Side-chain swaps in a nanobody directed at a GIY-YIG nuclease superfamily protein

The target was a GIY-YIG nuclease superfamily protein from Bacteroidota: MFTVYILYSHKFNQIYIGYTSDLPNRFLSHNELATKGHTIKYRPWVIAYTEEYQSKTEAIKRENYLKSTQGRKFARDIIQEKFDSPDG

The starting nanobody, numbered sequentially along its chain, was: QVQLQESGGGLVQPGGSLRLSCAASGFTFSDYYMYWVRQAPEKGLEWVSTIFRKGGTKYYKDSVKGRFTVSRDNAKNTLYLQMNSLKPEDAAQYYCATDLVEGGRPNSYRGQGTQVTVSS

Co-folded model of the target and the binder:
């Protein structure tokens, strides 16, 4: 089982897109444990969105789409909907 | 069932202080990061501060850094926001929030909020 995920940094208004077979540990690496890599510059992150796939090939294909211009628009729309909620 | 309950809001004068609390239940509080967001009338949600699971790592929006302090008491399942040197622009409904990963899926939770009003 592979998870394609979108992380969001409220502090920096930044998106990170990846895939993993172990989301809890991968997220901890991005947000807390890793000492190198692009994502440490934009901590803290929240997990904004996920999709599950049975095959690694399908997960990679989806990740690549999400990194395209059209995919990043989709990701921004998801983030706006999730975090710019109506009152109540 | 996950519940988050904010309290401690009120009316203060500029330069005053308030301490917000967020009581959490229905999940293992000590396993999750917590954050504060706020919303002024007719504005979107604005992130304020984040605190990691153990409480040692904290982040702040630049405009509140040095004035606000986030903390948590994992034994009491309670998140706090100490707000000092309050300004009119800090007036907002304040919410505590978290994202639980349940079966590989993130579910976002926030409470009903508590109102902070700063008279000028």
């Amino acid at each position: 089982m592979f998870t394609v995920y979108i992380l969001y940094s409220h502090k920096f208004n930044q998106i990170y897109i990846g895939y993993t077979s172990d989301l809890p540990n991968r997220f901890l690496s991005h947000n807390e444990l890793a000492t190198k890599g692009h994502t440490i510059k934009y901590r803290p992150w929240v997990i904004a969105y996920t999709e599950e796939y049975q095959s690694k090939t399908e997960a990679i294909k989806r990740e690549n789409y999400l990194k395209s211009t059209q995919g990043r628009k989709f990701a921004r729309d998801i983030i706006q909907e999730k975090f710019d909620s109506p009152d109540g | 069932q996950v519940q988050l309950q904010e309290s401690g809001g009120g009316l203060v004068q500029p330069g005053g202080s308030l301490r917000l609390s967020c009581a959490a239940s229905g999940f293992t509080f000590s396993d999750y990061y917590m954050y504060w967001v706020r919303q002024a009338p007719e504005k979107g949600l604005e992130w304020v501060s984040t605190i990691f699971r153990k409480g040692g790592t904290k982040y702040y929006k630049d405009s509140v850094k040095g004035r606000f302090t986030v903390s948590r008491d994992n034994a009491k399942n309670t998140l706090y926001l100490q707000m000092n040197s309050l300004k009119p622009e800090d007036a907002a409904q304040y919410y505590c929030a978290t994202d639980l990963v349940e079966g590989g899926r993130p579910n976002s939770y926030r409470g009903q909020g508590t109102q902070v009003t700063v008279s000028s």

All structures and binding outcomes described here were computed rather than measured.

The first mutant, Pro106Val, replaced a CDR3 proline that rested on Ile47, Tyr49 and Thr50 in a target strand. Owing to this swap, the predicted complex strengthened greatly, and the mutant became the baseline. Valine kept those contacts and added a backbone hydrogen bond to Thr50, probably because it offers the amide hydrogen that proline lacks while remaining compact and nonpolar.

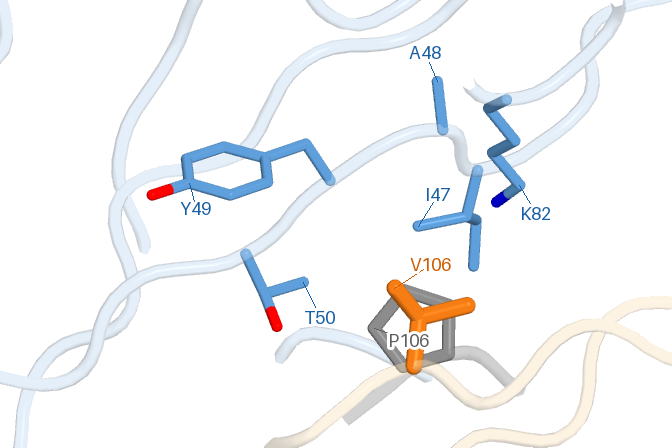
Pro106Val beside target Ile47 to Thr50, with the old side chain gray, the new one orange and target residues blue. Here and below, any dashes link polar atoms that lie close in one sampled model; the text counts only contacts that most of the models share.

Asp99Met + Ser108Gln changed two CDR3 residues that had engaged target Lys82, through a salt bridge and a hydrogen bond respectively. Relative to the baseline, the pair greatly weakened the predicted association. The nanobody could not be placed reliably. Disturbing the lysine's polar partners may have been responsible, although neither swap could be blamed separately.

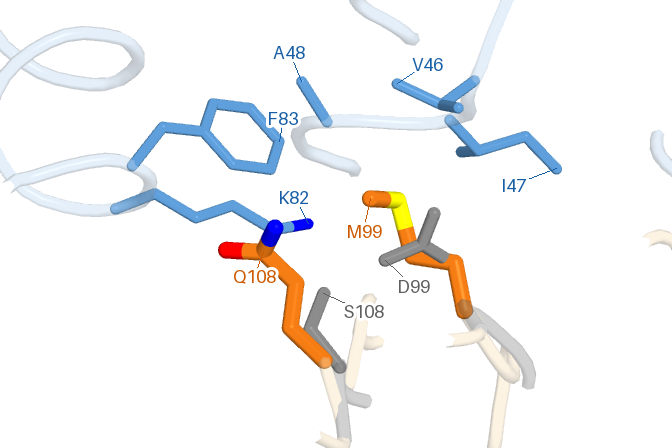
Asp99Met + Ser108Gln, laid onto the earlier pose, near target Val46, Ile47 and Lys82.

Tyr35Leu altered a CDR1 residue lying against target Val46. The modelled interface was plausibly more stable, and the swap was carried forward. Leucine still touched Val46, while binder Val101 gained target Ile47, and binder Val106 reached target Ala48 but lost its hydrogen bond to Thr50. The smaller side chain may have let CDR3 settle differently along the strand.

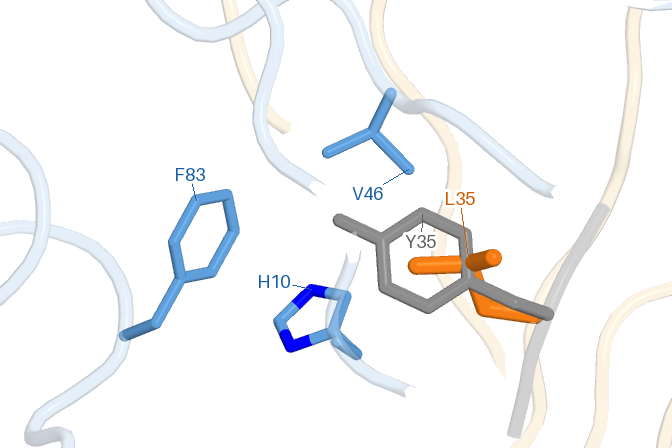
Tyr35Leu with target His10, Val46 and Phe83.

Val101Ile enlarged the CDR3 residue now touching target Ile47. This variant was predicted to bind much like the baseline and was not kept. Isoleucine also reached Leu23 and Pro24 in a target helix, but neighbouring CDR3 residues both gained and lost contacts, so the changes may have cancelled out.

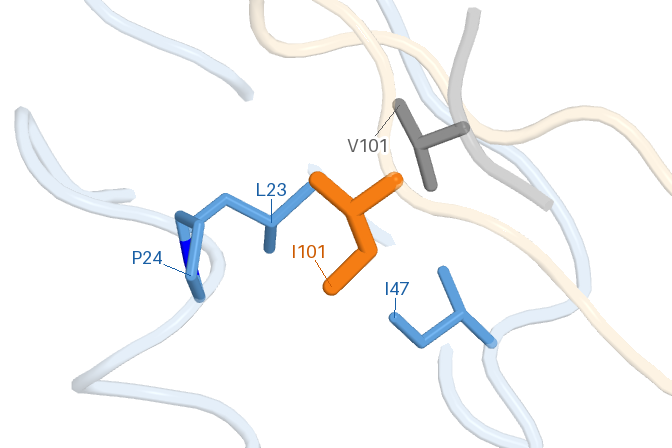
Val101Ile with target Leu23, Pro24 and Ile47.

Val106Gln put a polar amide where CDR3 lay along target Ile47 to Thr50. Computationally, this mutant bound very unfavorably compared with the baseline. No dependable binding arrangement emerged. Glutamine was probably too long and polar for a site that had accommodated valine.

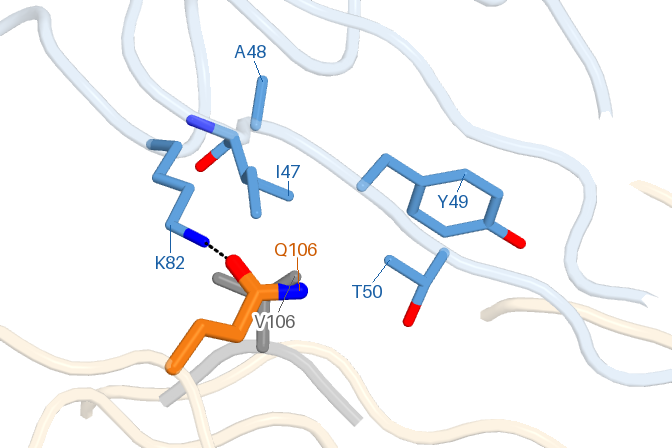
Val106Gln beside target Ile47 to Thr50.

Tyr33Ala removed a CDR1 ring that contacted target Phe27 and Val46 and hydrogen-bonded to the backbone of Ile47. With alanine in place, the modelled binder appeared to fall far short of the baseline. Alanine only grazed target Glu32, and binder Val106 lost part of its hold on the strand. A methyl group presumably could replace neither the ring's broad surface nor its hydroxyl.

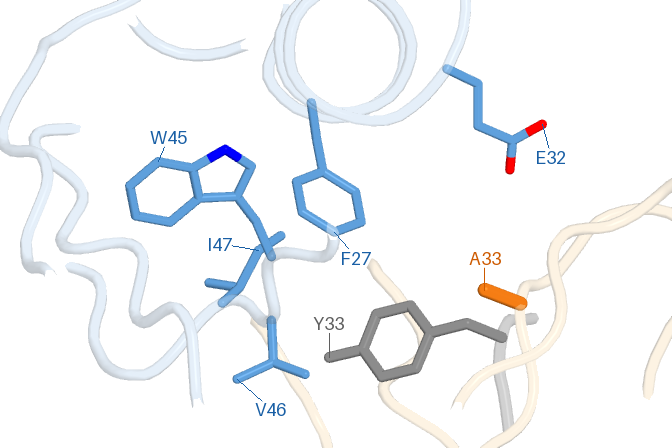
Tyr33Ala with target Phe27, Glu32, Val46 and Ile47.

Tyr59Pro replaced a CDR2 tyrosine that leaned on Arg43 and Pro44 in a target loop. As a result, the predicted complex weakened sharply. Its geometry was uncertain, but proline removes the aromatic surface and constrains the backbone, and either effect could have mattered.

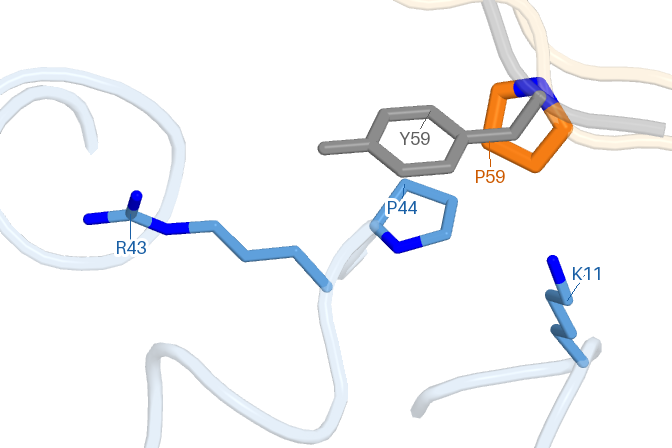
Tyr59Pro with target Lys11, Arg43 and Pro44.

Asp99Trp + Arg105Leu made two charged CDR3 residues hydrophobic. In this baseline, the aspartate only brushed target Val46, Ile47 and Lys82, and the arginine skimmed Thr50. Together the swaps left the predicted association far weaker, with no trustworthy placement. Such light contacts did not explain the loss, although crowding by tryptophan or removal of the charges might.

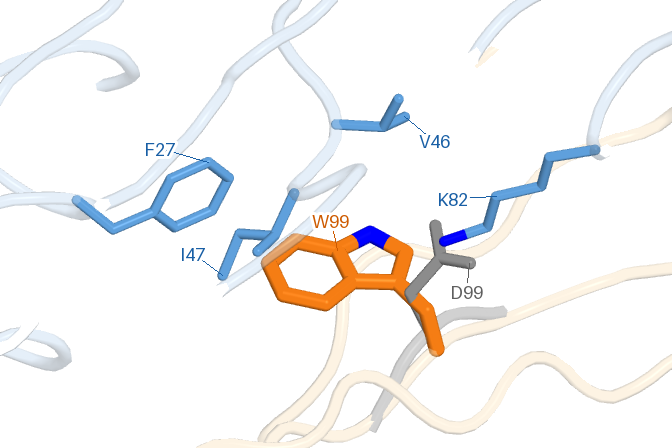
Asp99Trp from the double mutant, laid onto the earlier pose, near target Val46, Ile47 and Lys82.

Val106Trp introduced a large ring where the CDR3 valine met target Ile47 to Thr50. The computed interface was plausibly much less stable. Tryptophan contacted target Leu23, Pro24 and Ile47, and the nanobody shifted, separating its Leu35 from target Val46 and its Val101 from Ile47. The ring seemed too bulky for the valine's site.

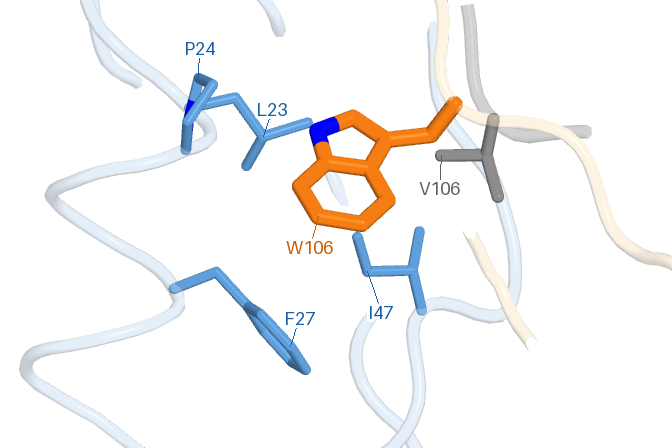
Val106Trp with target Leu23, Pro24, Phe27 and Ile47, the old binder laid onto the new pose.

Leu35Ile + Val106Trp combined the same CDR3 swap with a change to the CDR1 leucine touching target Val46. This variant was predicted to be a far weaker binder than the baseline. No credible complex was obtained, suggesting that different branching at position 35 could not make room for tryptophan.

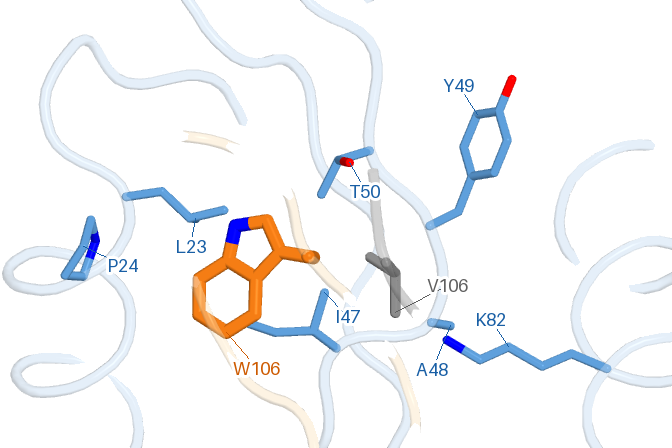
Val106Trp from the double mutant, with target Leu23, Pro24 and Ile47 to Thr50.

Ser108Asp placed a negative charge on the CDR3 residue that hydrogen-bonded to target Lys82. In the computation, it bound far less favorably than the baseline. Although aspartate can pair with lysine, the nanobody's position was too uncertain to show such a pairing or explain the loss.

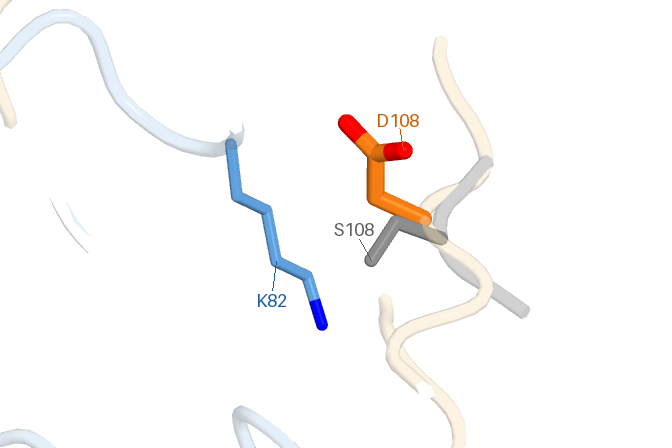
Ser108Asp, laid onto the earlier pose, beside target Lys82.

Tyr33Asp + Ser108Asn changed both the CDR1 tyrosine engaging target Phe27, Val46 and Ile47 and the CDR3 serine bonded to Lys82. With both in place, the modelled binder appeared to underperform the baseline. Asparagine preserved the bond to Lys82, whereas aspartate traded the ring's contacts for a hydrogen bond to target Asn31 and sat near the like-charged Glu32. Lost packing and repulsion were likely costs, but the swaps were not tested apart.

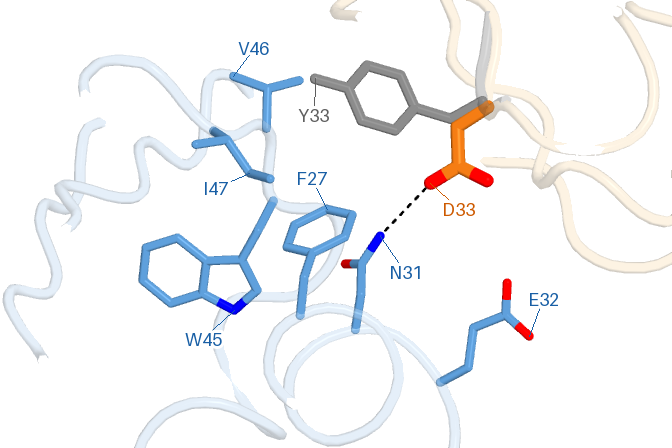
Tyr33Asp from the double mutant, with target Phe27, Asn31, Glu32 and Val46.

Ser108Glu exchanged the serine bonded to target Lys82 for a longer acidic residue. Owing to this swap, the predicted complex weakened greatly. A salt bridge to Lys82 formed, but the nanobody moved, and its Leu35, Tyr60 and Val106 lost contacts with target Val46, Lys11 and Ala48 respectively. As with aspartate, a larger, charged group seemed to fit poorly here.

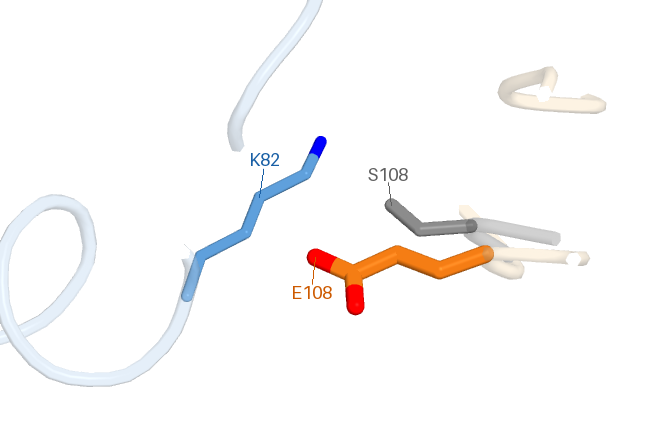
Ser108Glu beside target Lys82.

Gly104His added a side chain to a CDR3 glycine whose backbone hydrogen-bonded to target Thr50. Relative to the baseline, it severely weakened the predicted association. Histidine reached target Met1 and Glu52, but the binder shifted and gave up contacts with target Lys11, Ile47 and Ala48. The loop may depend on glycine's small size or flexibility.

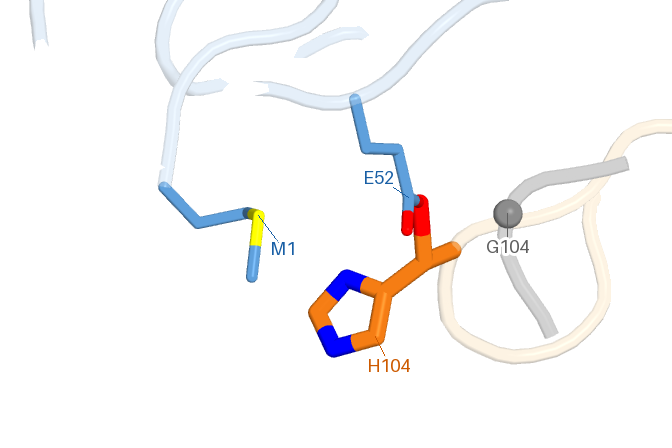
Gly104His with target Met1 and Glu52.

Val106Asn placed a short amide at the CDR3 position lying along target Ile47 to Thr50. The modelled interface was plausibly far less stable. Asparagine retained only Ile47, and binder Gly104 lost its bond to target Thr50. Since asparagine is close to valine in size, polarity or shape was the likelier problem.

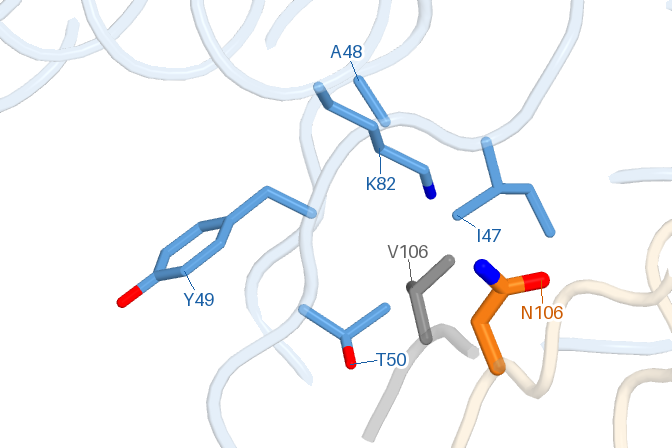
Val106Asn beside target Ile47 to Thr50.

Phe52Leu + Val101Ile changed a CDR2 ring touching target Asn31, Glu32 and Pro44, together with the CDR3 valine on Ile47. This variant was predicted to be a stronger binder and became the baseline. Leucine touched only Glu32, isoleucine spanned target Leu23, Pro24, Phe27 and Ile47, and binder Val106 regained its bond to target Thr50 while leaving Ala48. Because Val101Ile alone had made little difference, the gain seemed to require Leu52, perhaps because it let isoleucine seat more fully.

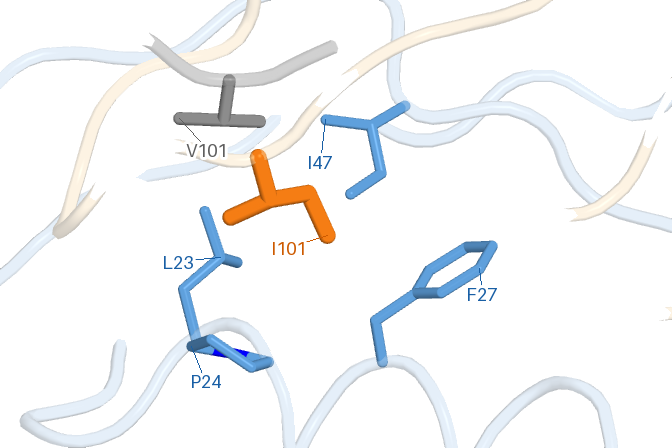
Val101Ile from the double mutant, with target Leu23, Pro24, Phe27 and Ile47.

Leu52Val + Gly104Pro shortened the CDR2 leucine on target Glu32 and replaced the CDR3 glycine, now in faint contact with target Thr3, Leu23, Thr50 and Glu52. Computationally, the mutant bound very unfavorably compared with the baseline. Its placement was unreliable. Proline may have distorted the loop, although valine could also have contributed.

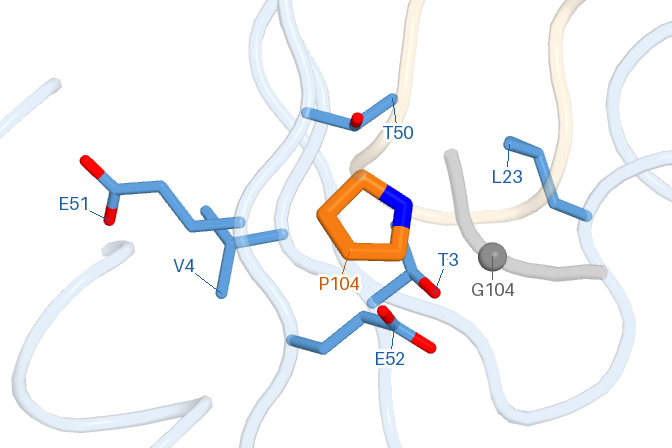
Gly104Pro from the double mutant, laid onto the earlier pose, near target Thr3, Leu23, Thr50 and Glu52.

The best design overall, predicted to bind far better than the start, carried Tyr35Leu + Phe52Leu + Val101Ile + Pro106Val: QVQLQESGGGLVQPGGSLRLSCAASGFTFSDYYMLWVRQAPEKGLEWVSTILRKGGTKYYKDSVKGRFTVSRDNAKNTLYLQMNSLKPEDAAQYYCATDLIEGGRVNSYRGQGTQVTVSS

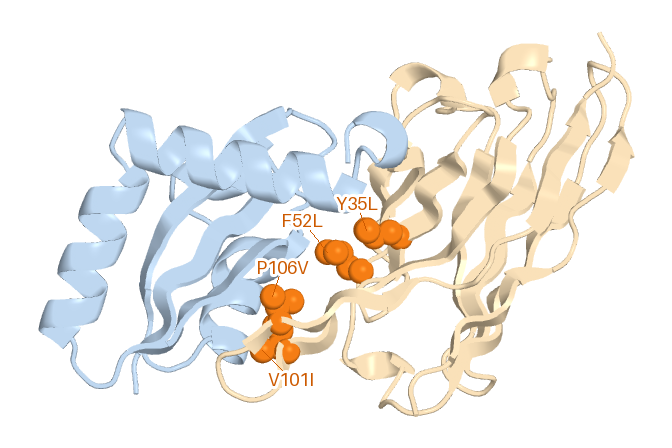
The final complex, with the target pale blue, the binder pale orange and side chains that differ from the start as orange spheres.

The predictions favored a binder that covered the target strand from Val46 to Thr50, and the nearby helix, with well-fitted, largely nonpolar side chains. On the binder, this meant tyrosine at 33 for its ring and hydroxyl, leucine at 35, a compact valine at 106, and isoleucine at 101 when accompanied by leucine at 52. Tyrosine at 59 against target Arg43 and Pro44, glycine at 104 and a small, neutral serine at 108 beside target Lys82 were also preferred.

Around this core, the confidently modelled final interface had salt bridges from binder Arg53, Asp62, Asp99 and Arg105 to target Glu32, Lys11, Lys82 and Glu52 respectively. Framework Leu45 met target Phe83, and framework Trp47 met His10 and Lys11, although none of these binder residues was varied alone. The predictions disfavored removing the rings at 33 and 59, placing bulky or polar residues at 106, replacing the glycine at 104, and putting an acid at 108, even when it formed a salt bridge.